A binder at this site on the bifunctional nuclease of Hoylesella shahii faced a mixed chemical problem: covering hydrophobic strands and loops while accommodating the charged side chains and polar backbone among them.

Target sequence: MKSKIRLVFNNVAEIVGEERLGLLSLTDEEQTMELLIPCEREIKEQLTLRLKSRTVTSTLLPEVLWQMVLANTDANFEIIIDDIVDSQYRVLLYNTLTLQPTKLRASDAVLLSIIGNIPIYVETSLMARQATPFKKNSMGASLPINVLDDKLIEEALAKAIKHENYELASRINEEIKRRKDKLK

Starting nanobody (VHH): DVQLVESGGGLVQPGGSLRLSCAASGFTISTYSMSWFRQAPGKEREFIGAIILLGGYTYYAVSEKGRFTISRDNSKNTLYLQMNSLRPEDTAVYYCAALPEPWEGGSPDSVPYWGQGTLVTVSS

A model of the two together, with the target as the first chain:
């Protein structure tokens, strides 16, 4: 059995300039390193909903199906992130009694981990390659400023100011000024 | 032992095309967000475009208006930049970069791995 590290869900964040994607943050238990998992907006919304309230989600399909699983087995389940294949994390949900694995998408695995209180792990060498130091006061992720069209760059400026990221806001303002100068 | 080595730079006439390559060793490029930057003389390093880990989404600087295309060949562990309709202002050293995560505001200071650069000169 390969060695593994227990992960803890930290949050789901936005990527400034990219509305189609969210960013899942998982940390080690000591909160020294974090693993970032990009996800589609729909999973970000589903996670956010469960973080606000578990009672409003209890009759949603994932919760109902999970309760049916628990009602029909004494098994415990674990999730392990053990590889990257074709630019995607490979994730296994497995029954700890039978050792039977089921593949699933990384973002779905995080959602299921929260729904079912299922422990989630990462293979140690994968964590070493992919994790970065955890920053408790991170201001979030952003696309490069010069990727943003005029509409999005104004939205990014507003978000940077709202989050008190004045270094980023200053760089955004410099790009806005550069674009105005080029229109002359 | 992570290494990025750019190649394919050189002298090209205005309106011409050039394809840059970035060969990676010591890691697998599909596990990183891969990007291109350039630095003209006396200027700061500038983001050109990236291909992100998840789904292979590509992003380009607005100023390039579809002249540049980023691609990768995972079997060769190589990133490419196809540059078309080159102009004298495209003269710069072009750098390949690798990050394990999406950009933190696009700052070059957050990039952990850089290539050595390849010079592109656009001149008649």
């Amino acid at each position: 059995m390969k060695s593994k590290i227990r992960l803890v869900f930290n949050n789901v964040a936005e990527i400034v300039g990219e509305e189609r994607l969210g960013l899942l943050s998982l940390t080690d238990e000591e909160q020294t390193m974090e693993l970032l998992i990009p996800c589609e907006r729909e999973i970000k919304e589903q996670l956010t909903l469960r973080l606000k309230s578990r009672t409003v989600t209890s009759t949603l399909l994932p919760e109902v199906l999970w309760q049916m699983v628990l009602a029909n087995t004494d098994a415990n389940f674990e999730i392990i992130i053990d590889d990257i294949v074709d630019s995607q994390y490979r994730v296994l949900l497995y029954n700890t009694l039978t050792l039977q694995p089921t593949k699933l998408r990384a973002s779905d695995a995080v959602l299921l981990s929260i729904i079912g209180n299922i422990p989630i792990y990462v293979e140690t060498s994968l964590m070493a390659r992919q994790a970065t130091p955890f920053k408790k006061n991170s201001m979030g992720a952003s696309l490069p400023i010069n990727v943003l069209d005029d509409k999005l760059i104004e939205e990014a400026l507003a978000k940077a100011i709202k989050h008190e990221n004045y270094e980023l806001a200053s760089r955004i303002n410099e790009e806005i000024k550069r674009r105005k100068d080029k229109l002359k | 032992d992570v290494q990025l080595v750019e190649s394919g730079g050189g002298l090209v006439q205005p309106g011409g095309s050039l394809r840059l390559s970035c060969a990676a060793s010591g890691f697998t490029i599909s596990t990183y967000s891969m990007s291109w930057f350039r630095q003209a003389p006396g200027k700061e390093r500038e983001f050109i475009g990236a291909i992100i880990l998840l789904g292979g989404y590509t992003y380009y600087a607005v100023s390039e208006k579809g002249r540049f295309t980023i691609s990768r060949d995972n079997s060769k562990n190589t990133l490419y930049l196809q540059m078309n309709s080159l102009r004298p202002e495209d003269t710069a050293v072009y750098y390949c970069a690798a990050l394990p995560e999406p950009w933190e505001g696009g700052s070059p200071d957050s990039v952990p791995y850089w290539g050595q650069g390849t010079l592109v000169t656009v001149s008649s």

All structures and outcomes were computed, by comparing predicted interfaces, and none was measured. Numbering is sequential along each chain, with no antibody scheme applied. Every mutation was made in the binder, starting from the best design so far, called the parent sequence.

## Mutant 1: Tyr59 and Trp103

With tryptophan in place of Tyr59 in CDR2 and arginine in place of Trp103 in CDR3, the binder was predicted to grip far worse. Tyr59 had hydrogen-bonded to target Glu18, and both original rings had rested against target Leu143. The mutant could not be placed reliably, and neither mutation could be blamed alone.

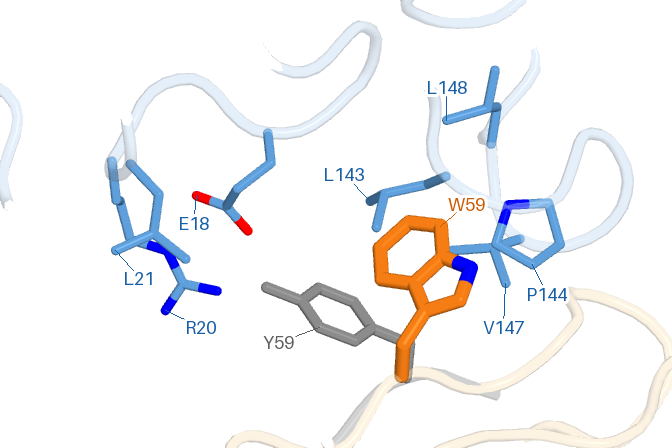
Tryptophan (orange) in place of Tyr59 (gray), overlaid on the parent pose, with target Glu18, Leu143 and Val147 in blue. The close-ups each come from a single predicted structure, whose polar contacts are dashed; only those that persist from model to model count as bonds in the text.

## Mutant 2: Tyr32 and Tyr59

Modelling phenylalanine in place of Tyr32 and methionine in place of Tyr59 suggested poorer binding. Tyr32, in CDR1, had made no consistent contact, so losing Tyr59 seemed the likelier cause, though no dependable structure emerged to show it.

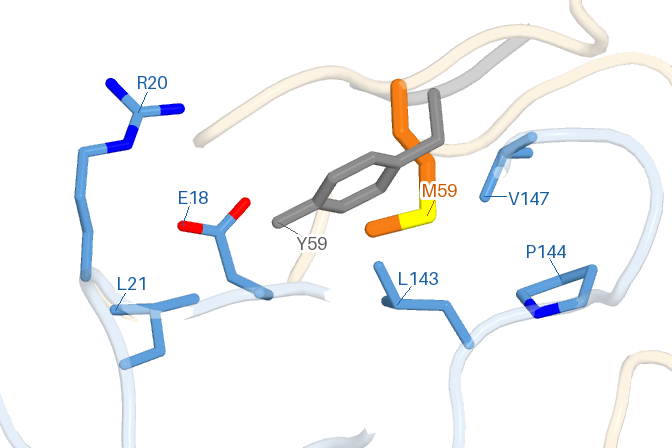
Methionine in place of Tyr59, near target Glu18, Leu143 and Val147.

## Mutant 3: Tyr57

In a word, the prediction for phenylalanine in place of Tyr57 was neutral. Either ring at this CDR2 position lay against target Arg20 and Leu21, suggesting that the hydroxyl added little. Tyrosine was retained.

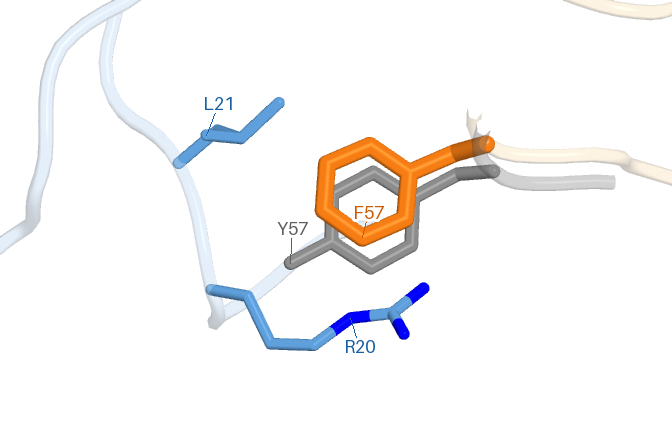
Phenylalanine in place of Tyr57, beside target Arg20 and Leu21.

## Mutant 4: Glu101

Swapping in glutamine in place of Glu101 left a stronger predicted binder, which became the parent sequence. The CDR3 glutamate had touched target Thr132, whereas glutamine met target Leu36 and hydrogen-bonded to the backbone of target Gln130. Binder Pro100 also gained contact with Gln130. A neutral amide can donate hydrogen bonds and is easier to bury than a carboxylate, which probably helped.

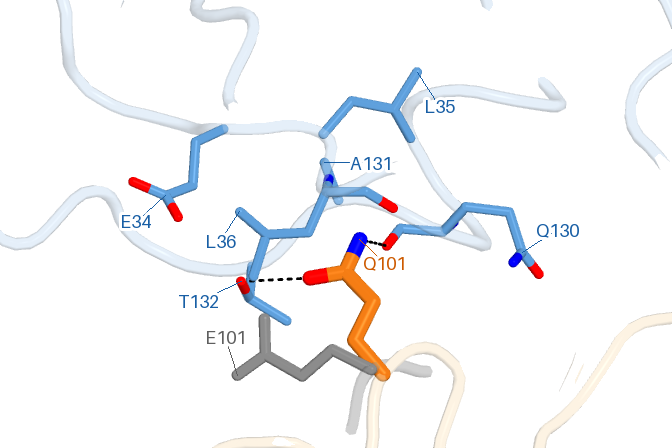
Glutamine in place of Glu101, with target Leu36, Gln130 and Thr132.

## Mutant 5: Gly55

Engineering arginine in place of Gly55 gave the target a looser predicted partner. The CDR2 glycine had only grazed target Ser87, and arginine merely brushed Ser87 and Gln88. The binder shifted, perhaps to accommodate the bulk, and its Ser30 lost a backbone hydrogen bond to Ser87.

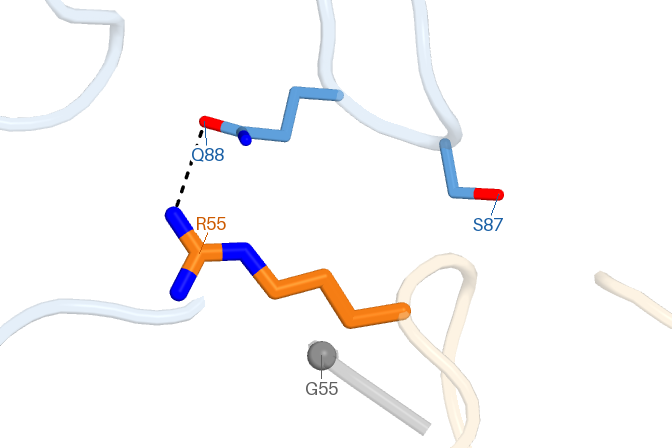
Arginine in place of Gly55, near target Ser87 and Gln88, with the parent overlaid on the new pose.

## Mutant 6: Leu53 and Gln101

Once tryptophan stood in place of Leu53 and arginine in place of Gln101, the modelled interaction was undermined. Position 53, in CDR2, exchanged target Ile84, Ser87 and Tyr89 for Leu23 and Pro38. Arginine formed a salt bridge with target Glu34 but gave up the bond to Gln130. The new contacts apparently failed to repay the combined losses.

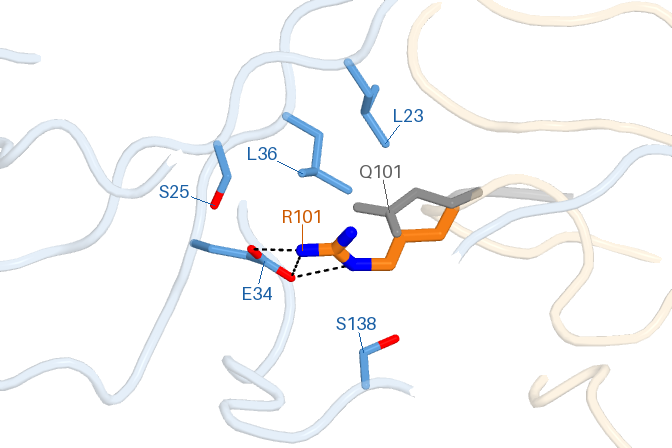
Arginine in place of Gln101, near target Glu34 and Leu36, with the parent overlaid on the new pose.

## Mutant 7: Gln101

With tryptophan in place of Gln101, the computed grip was worse. The ring reached target Ile15, Leu23 and Leu143, abandoning Leu36 and Gln130, while binder Ser30 and Leu54 lost backbone hydrogen bonds to target Ser87. Hydrophobic bulk seemed a poor substitute for glutamine's polar fit.

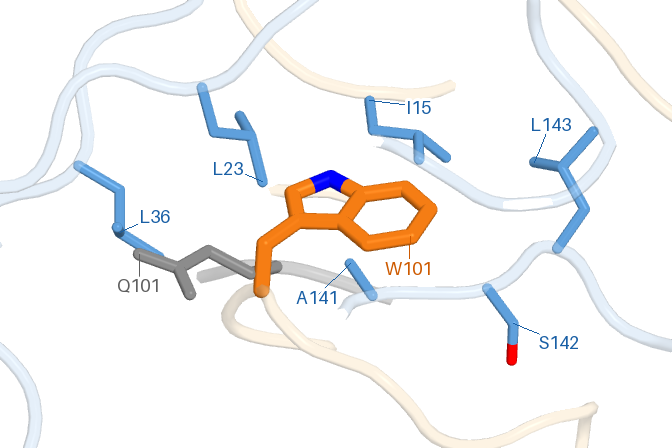
Tryptophan in place of Gln101, near target Ile15, Leu23 and Leu143, with the parent overlaid on the new pose.

## Mutant 8: Trp103

Modelling serine in place of Trp103 pointed to poorer binding. Tryptophan had leaned on target Leu143, whereas serine scarcely reached target Ser142, probably leaving hydrophobic surface uncovered.

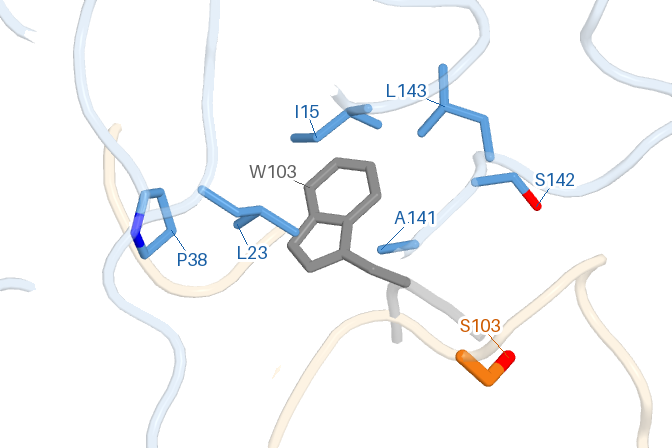
Serine in place of Trp103, beside target Ser142 and Leu143.

## Mutant 9: Leu53 and Gly105

The one-word forecast for valine in place of Leu53 with phenylalanine in place of Gly105 was better, and both were carried forward. Valine kept only target Ile84, while neighbouring binder Leu54 gained target Ile84, Gln88 and Tyr89. In CDR3, phenylalanine traded glycine's backbone hydrogen bond with target Ser142 for packing against Leu143 and Pro144. Either change could have improved hydrophobic burial, but they were not tested apart.

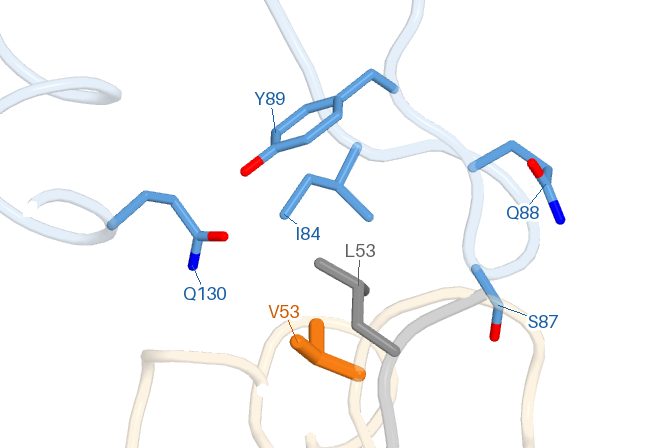
Valine in place of Leu53, with target Ile84, Ser87 and Tyr89.

## Mutant 10: Leu54

Putting aspartate in place of Leu54 left a far weaker predicted binder. Leucine had nestled among target Pro38, Ile84, Gln88 and Tyr89, and aspartate kept only Pro38. The binder shifted, and its Gly55 lost a backbone hydrogen bond with target Ser87. A short, charged side chain probably suited this largely nonpolar patch badly.

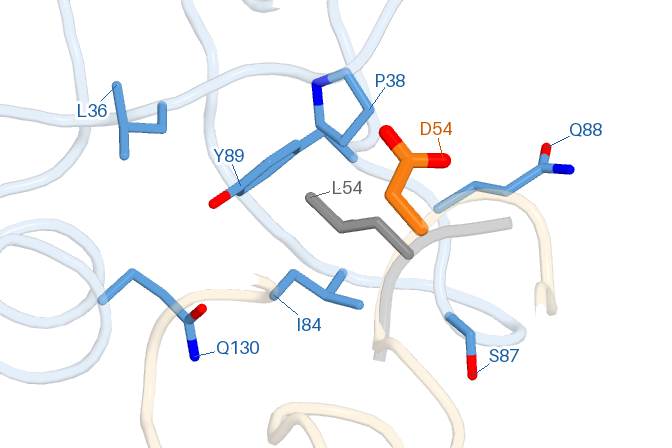
Aspartate in place of Leu54, with target Pro38, Ile84, Gln88 and Tyr89.

## Mutant 11: Tyr59 and Glu104

Built with isoleucine in place of Tyr59 and methionine in place of Glu104, the binder was expected to be a looser partner. Isoleucine lost the hydrogen bond to target Glu18 and only skimmed target Leu143 and Pro144. Position 104, in CDR3, had no stable contact either way, which pointed to the lost tyrosine without proving it responsible.

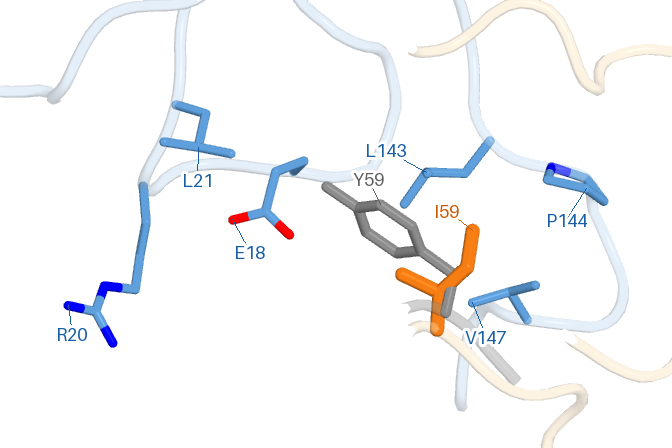
Isoleucine in place of Tyr59, near target Glu18, Leu143 and Pro144.

## Mutant 12: Glu104

Once proline was in place of Glu104, the predicted interaction was strengthened, and the mutation joined the parent sequence. Neither residue held a steady target contact, but binder Leu54 gained backbone hydrogen bonds with target Ser87 as other contacts came and went. Direct contact did not explain the gain; proline may have stiffened CDR3 in a favourable shape.

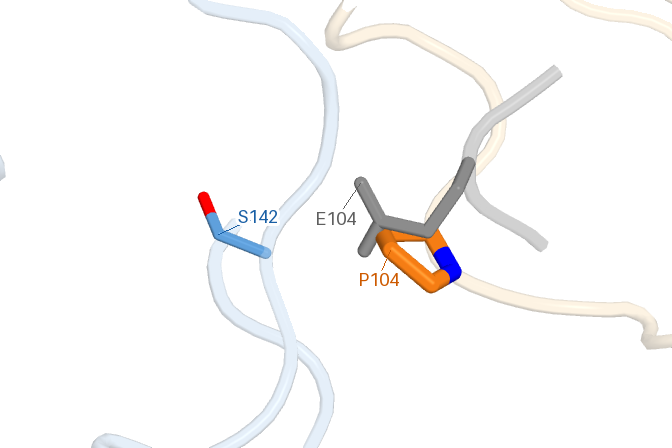
Proline in place of Glu104, with target Ser142.

## Mutant 13: Trp103

With tyrosine in place of Trp103, the modelled binder gripped far worse. In this parent sequence, tryptophan lay against target Ile15, Leu23, Ala141 and Leu143 and hydrogen-bonded to the backbone of Ser142. Tyrosine lost Leu143 and that bond, suggesting that the site favoured both the indole's breadth and its NH.

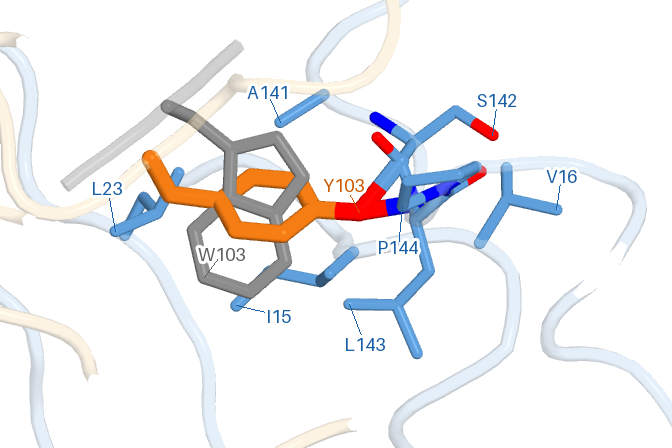
Tyrosine in place of Trp103, among target Ile15, Leu23, Ser142 and Leu143.

## Mutant 14: Tyr57

Assessing phenylalanine in place of Tyr57 in the newer parent sequence gave a prediction of essentially unchanged binding. Both rings met target Leu21, so the hydroxyl again looked dispensable. Tyrosine stayed.

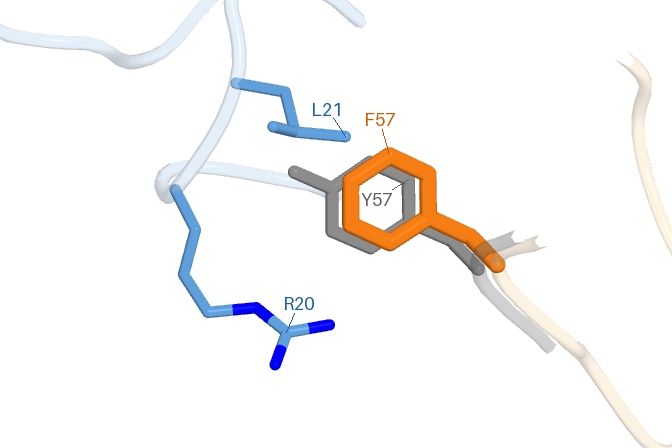
Phenylalanine in place of Tyr57, with target Arg20 and Leu21.

## Mutant 15: Gly106

Summed up briefly, the prediction for lysine in place of Gly106 was far worse. This CDR3 glycine had lightly touched target Pro144, and the mutant found no trustworthy placement. The loop may have lacked room for lysine or needed glycine's backbone freedom.

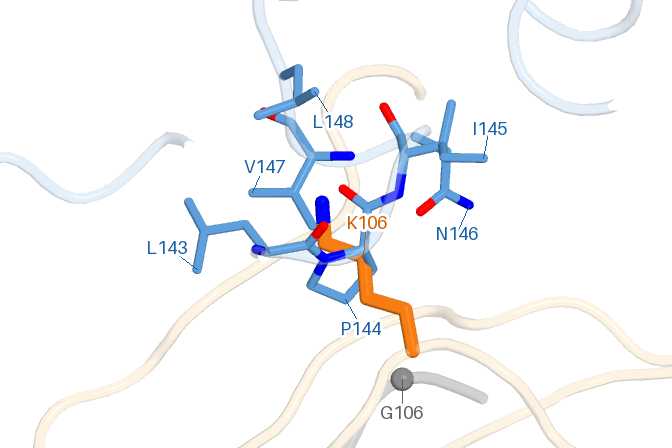
Lysine in place of Gly106, overlaid on the parent pose near target Pro144 and Asn146.

## Mutant 16: Pro102 and Gly106

Swapping in asparagine in place of Pro102 and alanine in place of Gly106 left a much weaker computed binder. Asparagine kept proline's contact with target Pro38 but lost Leu36, while alanine only grazed target Ser142, Leu143 and Pro144. Binder Leu54 and Gln101 lost hydrogen bonds to target Ser87 and Glu34, respectively. Either mutation might have distorted CDR3.

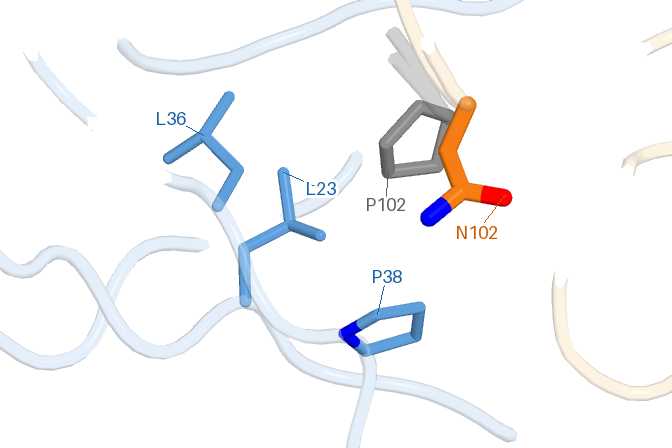
Asparagine in place of Pro102, near target Leu23, Leu36 and Pro38.

## What the predictions favoured

Mutant 12 was the best overall and was predicted to bind far better than the start. It carried valine in place of Leu53, glutamine in place of Glu101, proline in place of Glu104 and phenylalanine in place of Gly105.

Final sequence: DVQLVESGGGLVQPGGSLRLSCAASGFTISTYSMSWFRQAPGKEREFIGAIIVLGGYTYYAVSEKGRFTISRDNSKNTLYLQMNSLRPEDTAVYYCAALPQPWPFGSPDSVPYWGQGTLVTVSS

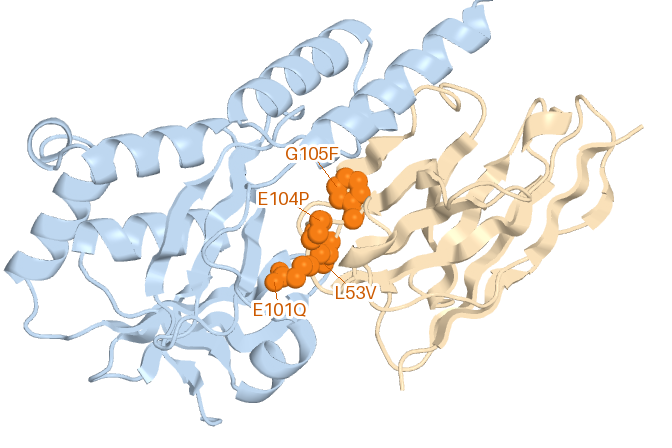
The final complex, with the target pale blue, the binder pale orange and side chains differing from the start as orange spheres.

The predictions favoured aromatic cover around target Leu143, supplied by binder Tyr59, Trp103 and Phe105, with the first two also forming hydrogen bonds. They favoured a hydrophobic Leu54 against target Pro38 and Tyr89, and a neutral Gln101 bonding to target backbone. Proline suited binder position 104, glycine suited 55 and 106, and either ring tested served at 57. The binder's framework residues Phe47, Ala61 and Val62 met target Asn146 or Val147 but were never varied.

The changes to avoid were a negative charge at 54, long basic side chains at 55 or 106, added bulk at 101, and smaller residues at 103, even tyrosine. Replacing Tyr59 or Pro102 also looked unfavourable, although that evidence came only from paired mutations.